Tuning a minibinder against a PpiC domain

The target is a PpiC domain-containing protein, a relative of the parvulin prolyl isomerases, and the sequence used here may be just one domain of it.

Target sequence: MRRIDRRNNPRKAHVRHILVANKPQAREILELIQNSKKPLKEFKKLAKKYSNCPSGSKKGDLGDFIEGQMALDFEKAVWEMEPESTPAKFVKTQFGYHIIWVHSKSALNS

The site is a patch of loops and strands bordered by helices, and the binder facing it is a helical miniprotein of 69 residues.

Starting design: SEAKRYLKEAWRLYQEGASKREVRRVFDRFLDAAKREAGSDSVLDFLAGLSPEEKKAAYELAHFLGFRQ

Predicted starting complex, target first:
Amino acid sequence: MRRIDRRNNPRKAHVRHILVANKPQAREILELIQNSKKPLKEFKKLAKKYSNCPSGSKKGDLGDFIEGQMALDFEKAVWEMEPESTPAKFVKTQFGYHIIWVHSKSALNS
Amino acid sequence: SEAKRYLKEAWRLYQEGASKREVRRVFDRFLDAAKREAGSDSVLDFLAGLSPEEKKAAYELAHFLGFRQ
Repeated sequence: MRRIDRRNNPRKAHVRHILVANKPQAREILELIQNSKKPLKEFKKLAKKYSNCPSGSKKGDLGDFIEGQMALDFEKAVWEMEPESTPAKFVKTQFGYHIIWVHSKSALNS
Repeated sequence: SEAKRYLKEAWRLYQEGASKREVRRVFDRFLDAAKREAGSDSVLDFLAGLSPEEKKAAYELAHFLGFRQ
């Protein structure tokens, strides 16, 4: 069963991502970010340089996405991540491997 | 290749302002052909082998068509 919140209001998050088709490349990018003394700055640089998603031109910025707009495994990872933390893993979807940065998440509608 | 031909066709239709339905129909043929050519139930191996320009087209089309990423 999906872990999607079934309350009246969908969750929202402000995120960035880097999307690549090659798993070794995703691993290298993740390591570069993890080893940087300014992980977000490195993330933004690598997103613009390597991401295959159109958002790469905005340094990976997806803006606020609303629950249901992204692949299930992408959204699962977003809801599990601590905002403004260095990503610990990449996530596989139908179109490749995502390294995700969560800037903020809306509070769940209680 | 057949997959690359469909990709180019979908990209041309997209740039010419064809409907999402028409672009989607051709893009679905691209996905099917890419899986066959890669010998995989996933398009990732095929996508990984595309040129930068071909990747740009494939991923922009997927975004336009609303494939969840």

On the target, Phe95 sits in a loop flanked by Lys92, Gln94, Gly96 and Tyr97. The binder's third helix lies against this stretch and the target's Ala21, its fourth helix reaches Leu19, Asn52 and Pro54, and its tail runs out to Met70 and Ala71.

All structures and effects on binding here come from computation, not measurement. Each mutant is built on the working design, meaning the best so far, and compared with it.

The first mutant puts leucine in place of Ala48 and threonine in place of Tyr59. Ala48, in the third helix, rests on the target's Ala21. Tyr59, in the fourth, touches the target's Leu19, Asn52 and Phe95 and hydrogen-bonds to the Phe95 backbone. Predicted binding is greatly reduced, and no reliable complex emerges. Threonine probably cannot match tyrosine's reach, though either mutation could be responsible.

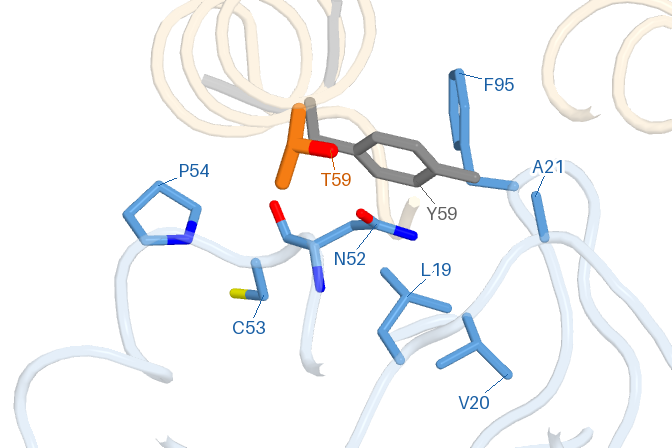
Threonine (orange) in place of Tyr59 (gray), overlaid on the earlier pose, with target residues including Leu19, Asn52 and Phe95 in blue. In every panel, a dashed line is a polar contact in that particular model; the discussion ignores those that don't recur across predictions.

Tryptophan in place of Ala48 changes only the residue resting on the target's Ala21. This sharply reduces predicted binding and leaves the binder's placement uncertain. The helix likely sits close enough to the target to fit a methyl group but not a double ring.

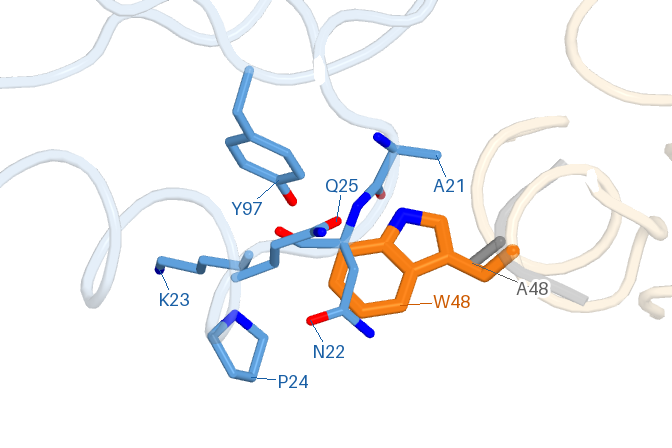
Tryptophan in place of Ala48, overlaid on the earlier pose near the target's Ala21, Asn22 and Tyr97.

Glutamine in place of Tyr59 swaps the ring lying against the target's Leu19, Asn52 and Phe95 for a flexible amide. Predicted binding is much reduced, with no dependable pose. Glutamine can form hydrogen bonds, but presumably cannot supply the broad packing surface that holds tyrosine's hydroxyl in position.

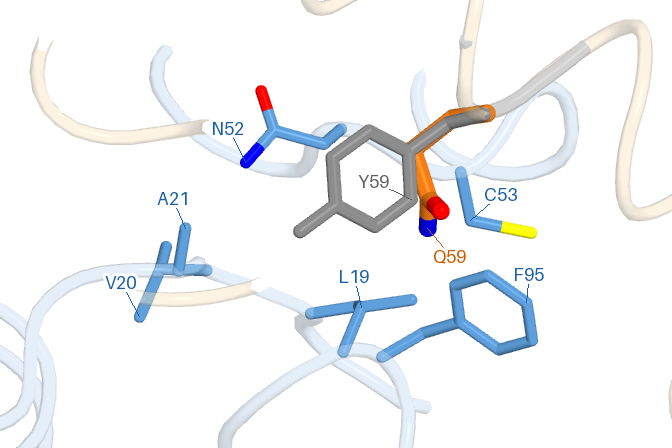
Glutamine in place of Tyr59, set on the earlier pose beside the target's Leu19, Asn52 and Phe95.

Next come phenylalanine in place of Leu44 and tyrosine in place of Phe67. Leu44, in the third helix, contacts the target's Lys92, Phe95, Gly96 and Tyr97, while Phe67, in the tail, leans on Phe95. The pair greatly reduces predicted binding, and the binder cannot be placed with confidence. A bulky ring at 44 or a buried hydroxyl at 67 might be to blame.

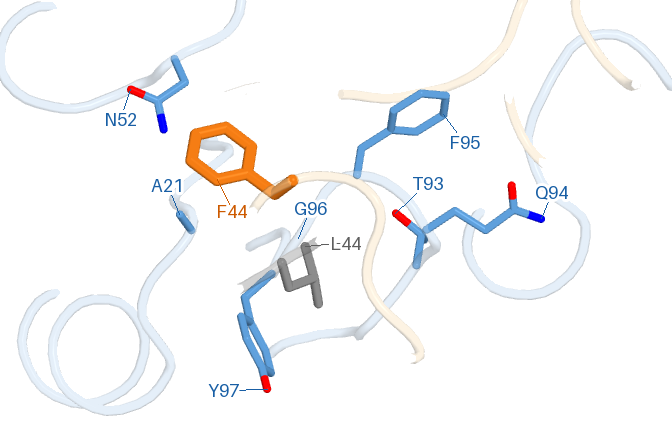
Phenylalanine in place of Leu44, with the target's Gln94, Phe95, Gly96 and Tyr97.

Proline in place of Leu44 alters the same contact with the target's Lys92 and Phe95 through Tyr97. Predicted binding is greatly improved, and this becomes the working design. Pro44 lies against the target's Gln94, Phe95 and Gly96. Elsewhere, the binder's Leu31 now reaches Phe95, its Ala48 reaches Asn22 and its Gln69 reaches His17. Proline is compact and suits the beginning of a helix, so it may steady this one while letting the binder settle closer.

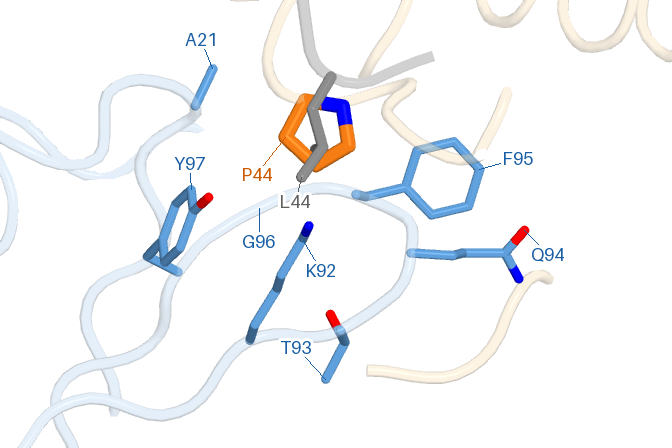
Proline in place of Leu44, with the target's Ala21 and Lys92 through Tyr97.

Glutamine in place of Phe67 puts a polar side chain where the tail meets the target's Phe95. The result is a large reduction in predicted binding, without a trustworthy pose. Two aromatic rings can shield each other from water, a job an amide probably does poorly.

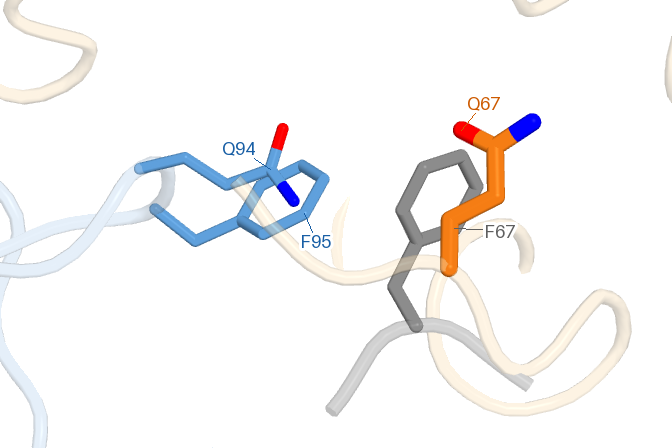
Glutamine in place of Phe67, overlaid on the earlier pose by the target's Gln94 and Phe95.

Another mutant has tyrosine in place of Pro44 and leucine in place of the binder's Gln69. Pro44 touches the target's Gln94 through Gly96, while Gln69 touches His17 and Met70 and shares a backbone hydrogen bond with Ala71. Predicted binding is strongly reduced, and the arrangement of the complex is unclear. Tyrosine may crowd the target loop, but the two effects cannot be separated.

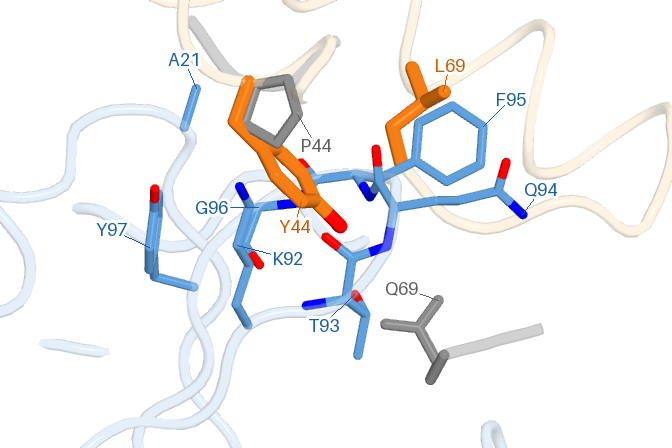
The mutant with tyrosine in place of Pro44 and leucine in place of Gln69, on the earlier pose near the target's Lys92 through Tyr97.

Alanine in place of Pro44 leaves a methyl group where the ring met the target's Gln94, Phe95 and Gly96. Predicted binding is reduced. Ala44 makes a backbone hydrogen bond with Gln94, but proline's packing is gone, and the binder's Arg68 loses contact with the target's Gln69. Being small seems to be only part of what proline offers.

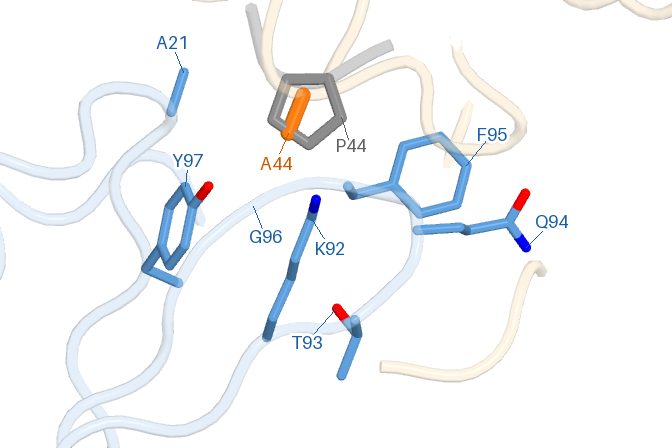
Alanine in place of Pro44, with the target's Gln94, Phe95 and Gly96.

Tryptophan in place of Pro44 presents the largest side chain to those same target residues. Here predicted binding is heavily reduced, and no convincing pose is found. The space beside the target's Gly96 is likely too shallow for an indole ring.

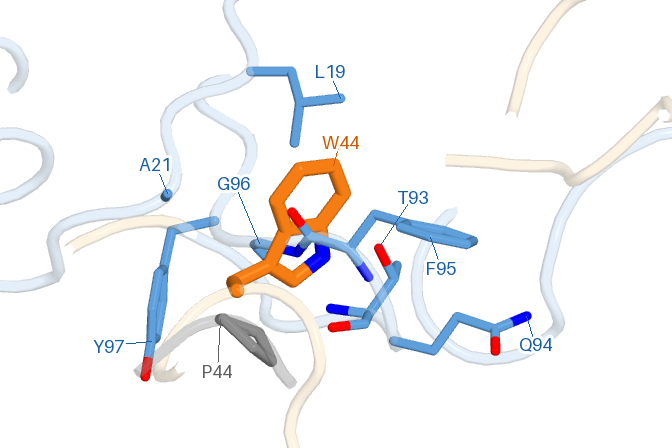
Tryptophan in place of Pro44, set on the earlier pose by the target's Thr93 through Tyr97.

Isoleucine in place of Leu31 comes paired with proline in place of Asp41. Leu31, in the second helix, touches the target's Phe95, whereas Asp41, in the loop before the third helix, has no steady partner on the target. Together they greatly reduce predicted binding and leave the pose unresolved. Proline could distort the loop, or isoleucine could fit poorly, but neither is tested alone.

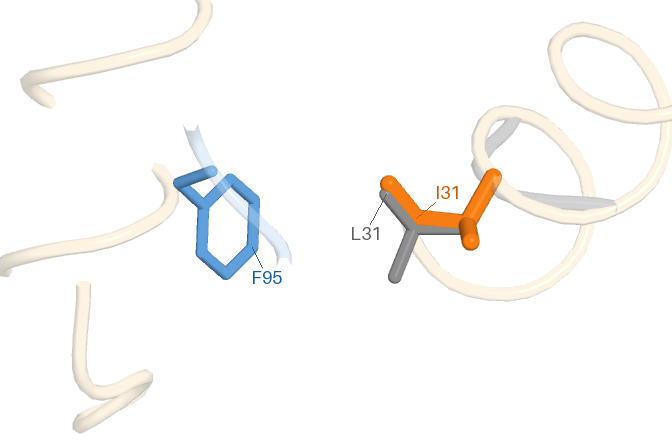
Isoleucine in place of Leu31, overlaid on the earlier pose next to the target's Phe95.

Histidine in place of Tyr59 offers a different ring to the target's Leu19, Asn52 and Phe95. Predicted binding is sharply reduced, with no reliable placement. Histidine is shorter and more polar, and probably cannot both cover Leu19 and reach the Phe95 backbone.

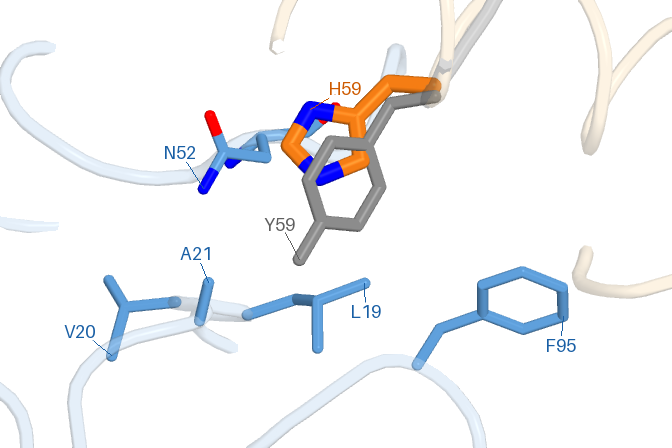
Histidine in place of Tyr59, set on the earlier pose among the target's Leu19, Asn52 and Phe95.

Glycine in place of Ser42 removes a loop side chain that only grazes the target's Lys92. Predicted binding is improved, so Gly42 joins Pro44 in the working design. Glycine itself still makes little contact, but neighboring Asp41 gains a backbone-mediated hydrogen bond to Lys92. Glycine allows backbone angles that other residues resist, which may help the loop turn toward the target.

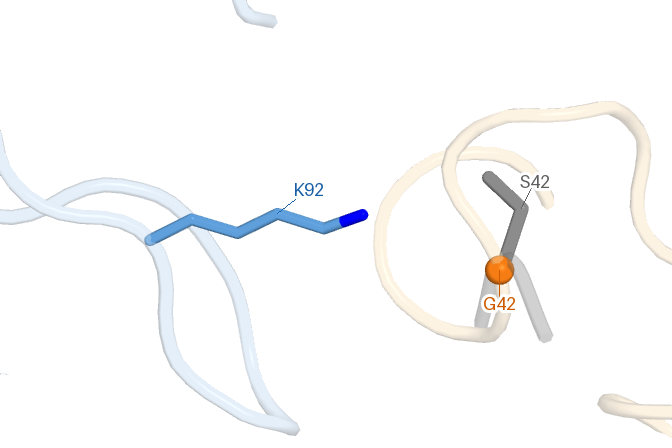
Glycine in place of Ser42, with the target's Lys92.

Isoleucine in place of Gly42 adds a branched, hydrophobic side chain at that glancing contact with the target's Lys92. This greatly reduces predicted binding. The binder adopts a different pose, with Ile42 against the target's Leu62. Isoleucine may disfavor the earlier loop shape, and its new contact apparently does not compensate.

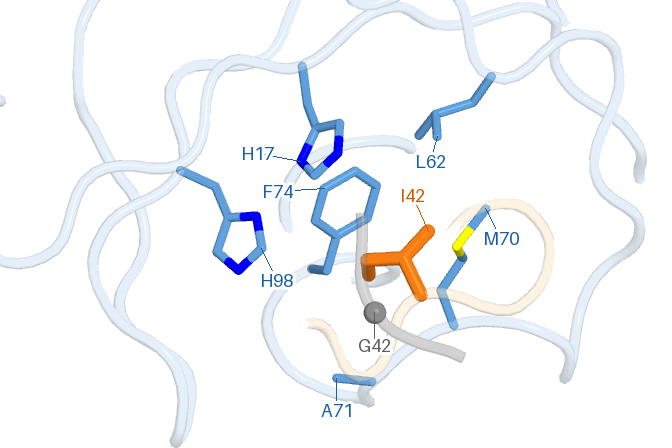
Isoleucine in place of Gly42, with the old binder laid onto the new pose near the target's His17, Leu62 and Phe74.

Leucine in place of His63 changes the fourth-helix residue that rests on the target's Pro54. Predicted binding is reduced. Leucine still touches Pro54, but the binder's Gln69 loses its packing against the target's His17, Met70 and Phe74. Histidine may therefore help position the tail as well as cover the proline.

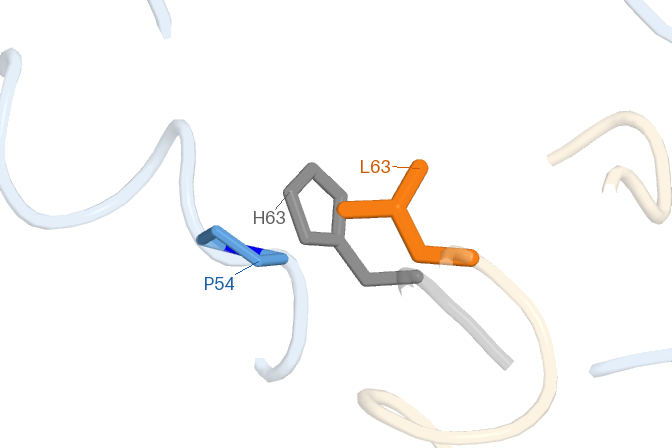
Leucine in place of His63, with the target's Pro54.

Tyrosine in place of the binder's Gln69 enlarges the terminal residue, which touches the target's His17, Met70 and Phe74 and bonds to the Ala71 backbone. Predicted binding is greatly reduced. Tyrosine keeps the backbone bond and the His17 and Met70 contacts, and trades Phe74 for Leu19, Cys53 and His98. These contacts do not explain so large a drop.

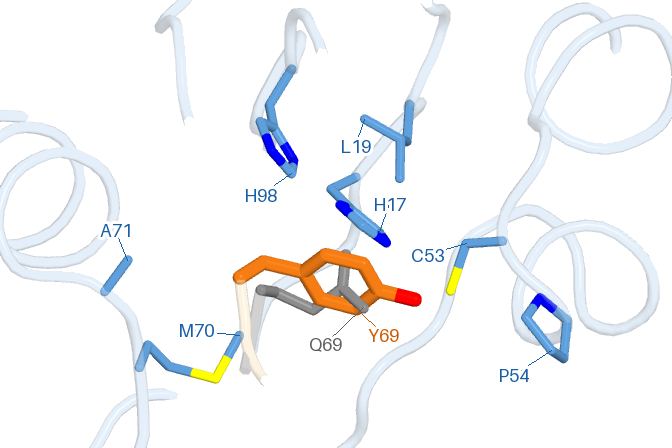
Tyrosine in place of Gln69, with the target's His17, Leu19, Cys53, Met70 and His98.

Leucine in place of Ala48 now appears alone, at a position touching the target's Ala21 and Asn22. The reduction in predicted binding is large, and the binder has no well-defined pose. As with tryptophan here, the likely cause is too much bulk in a narrow gap.

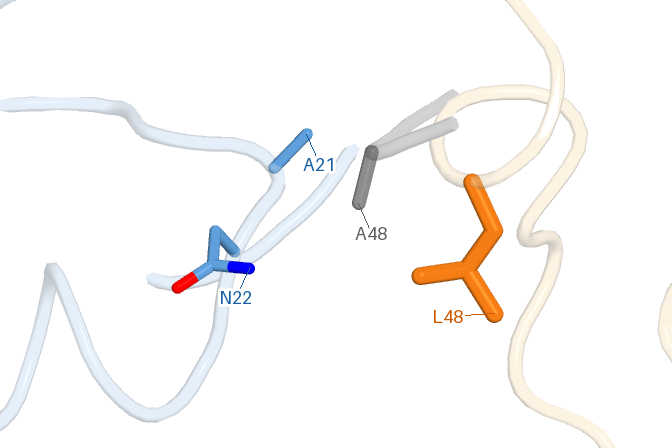
Leucine in place of Ala48, overlaid on the earlier pose by the target's Ala21 and Asn22.

Valine in place of Leu31 is combined with valine in place of Arg68. Leu31 touches the target's Phe95, while Arg68, in the tail, hydrogen-bonds to the backbone of the target's Gly68 and lies against its Gln69 and Met70. Predicted binding is improved, and both mutations are kept. Val31 stays on Phe95, and Val68 settles on the target's Leu19, Cys53 and Phe95. The binder's Gln69 leaves His17, Ala71 and Phe74 and gains a backbone hydrogen bond to Ser55. The rerouted tail plausibly helps by covering a hydrophobic patch, though neither valine can be credited alone.

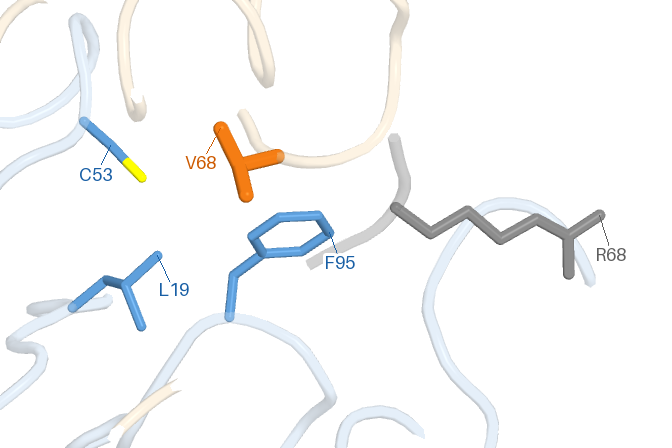
Valine in place of Arg68, with the old binder laid onto the new pose by the target's Leu19, Cys53 and Phe95.

That mutant is the best overall. It carries Val31, Gly42, Pro44 and Val68, its modelled interface is confident, and its predicted binding is greatly improved over the start.

Final design: SEAKRYLKEAWRLYQEGASKREVRRVFDRFVDAAKREAGSDGVPDFLAGLSPEEKKAAYELAHFLGFVQ

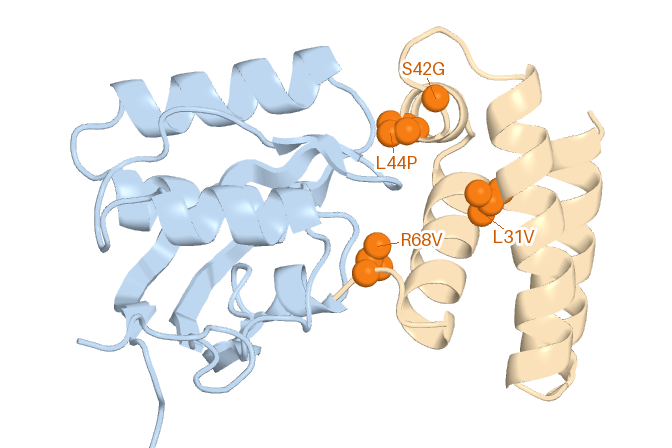
The final complex, with the target pale blue, the binder pale orange and side chains that differ from the start as orange spheres.

The predictions favor a binder that surrounds the target's Phe95 with hydrophobic side chains, here Phe27, Val31, Leu47, Tyr59, Ala62, Phe67 and Val68. Position 59 does best with tyrosine, which combines packing with a hydrogen bond to the Phe95 backbone, and position 67 with phenylalanine. Where the binder runs close to the target, compact residues are favored: proline at 44, alanine at 48 and glycine in the loop at 42. Histidine is preferred to leucine at 63, and the best tail has valine at 68, tested only alongside Val31, followed by glutamine.

The changes to avoid, by these same predictions, are added bulk at 42, 44 or 48, shorter polar replacements for the aromatic rings at 59 and 67, and tyrosine at 69, which touches more target residues yet greatly reduces predicted binding.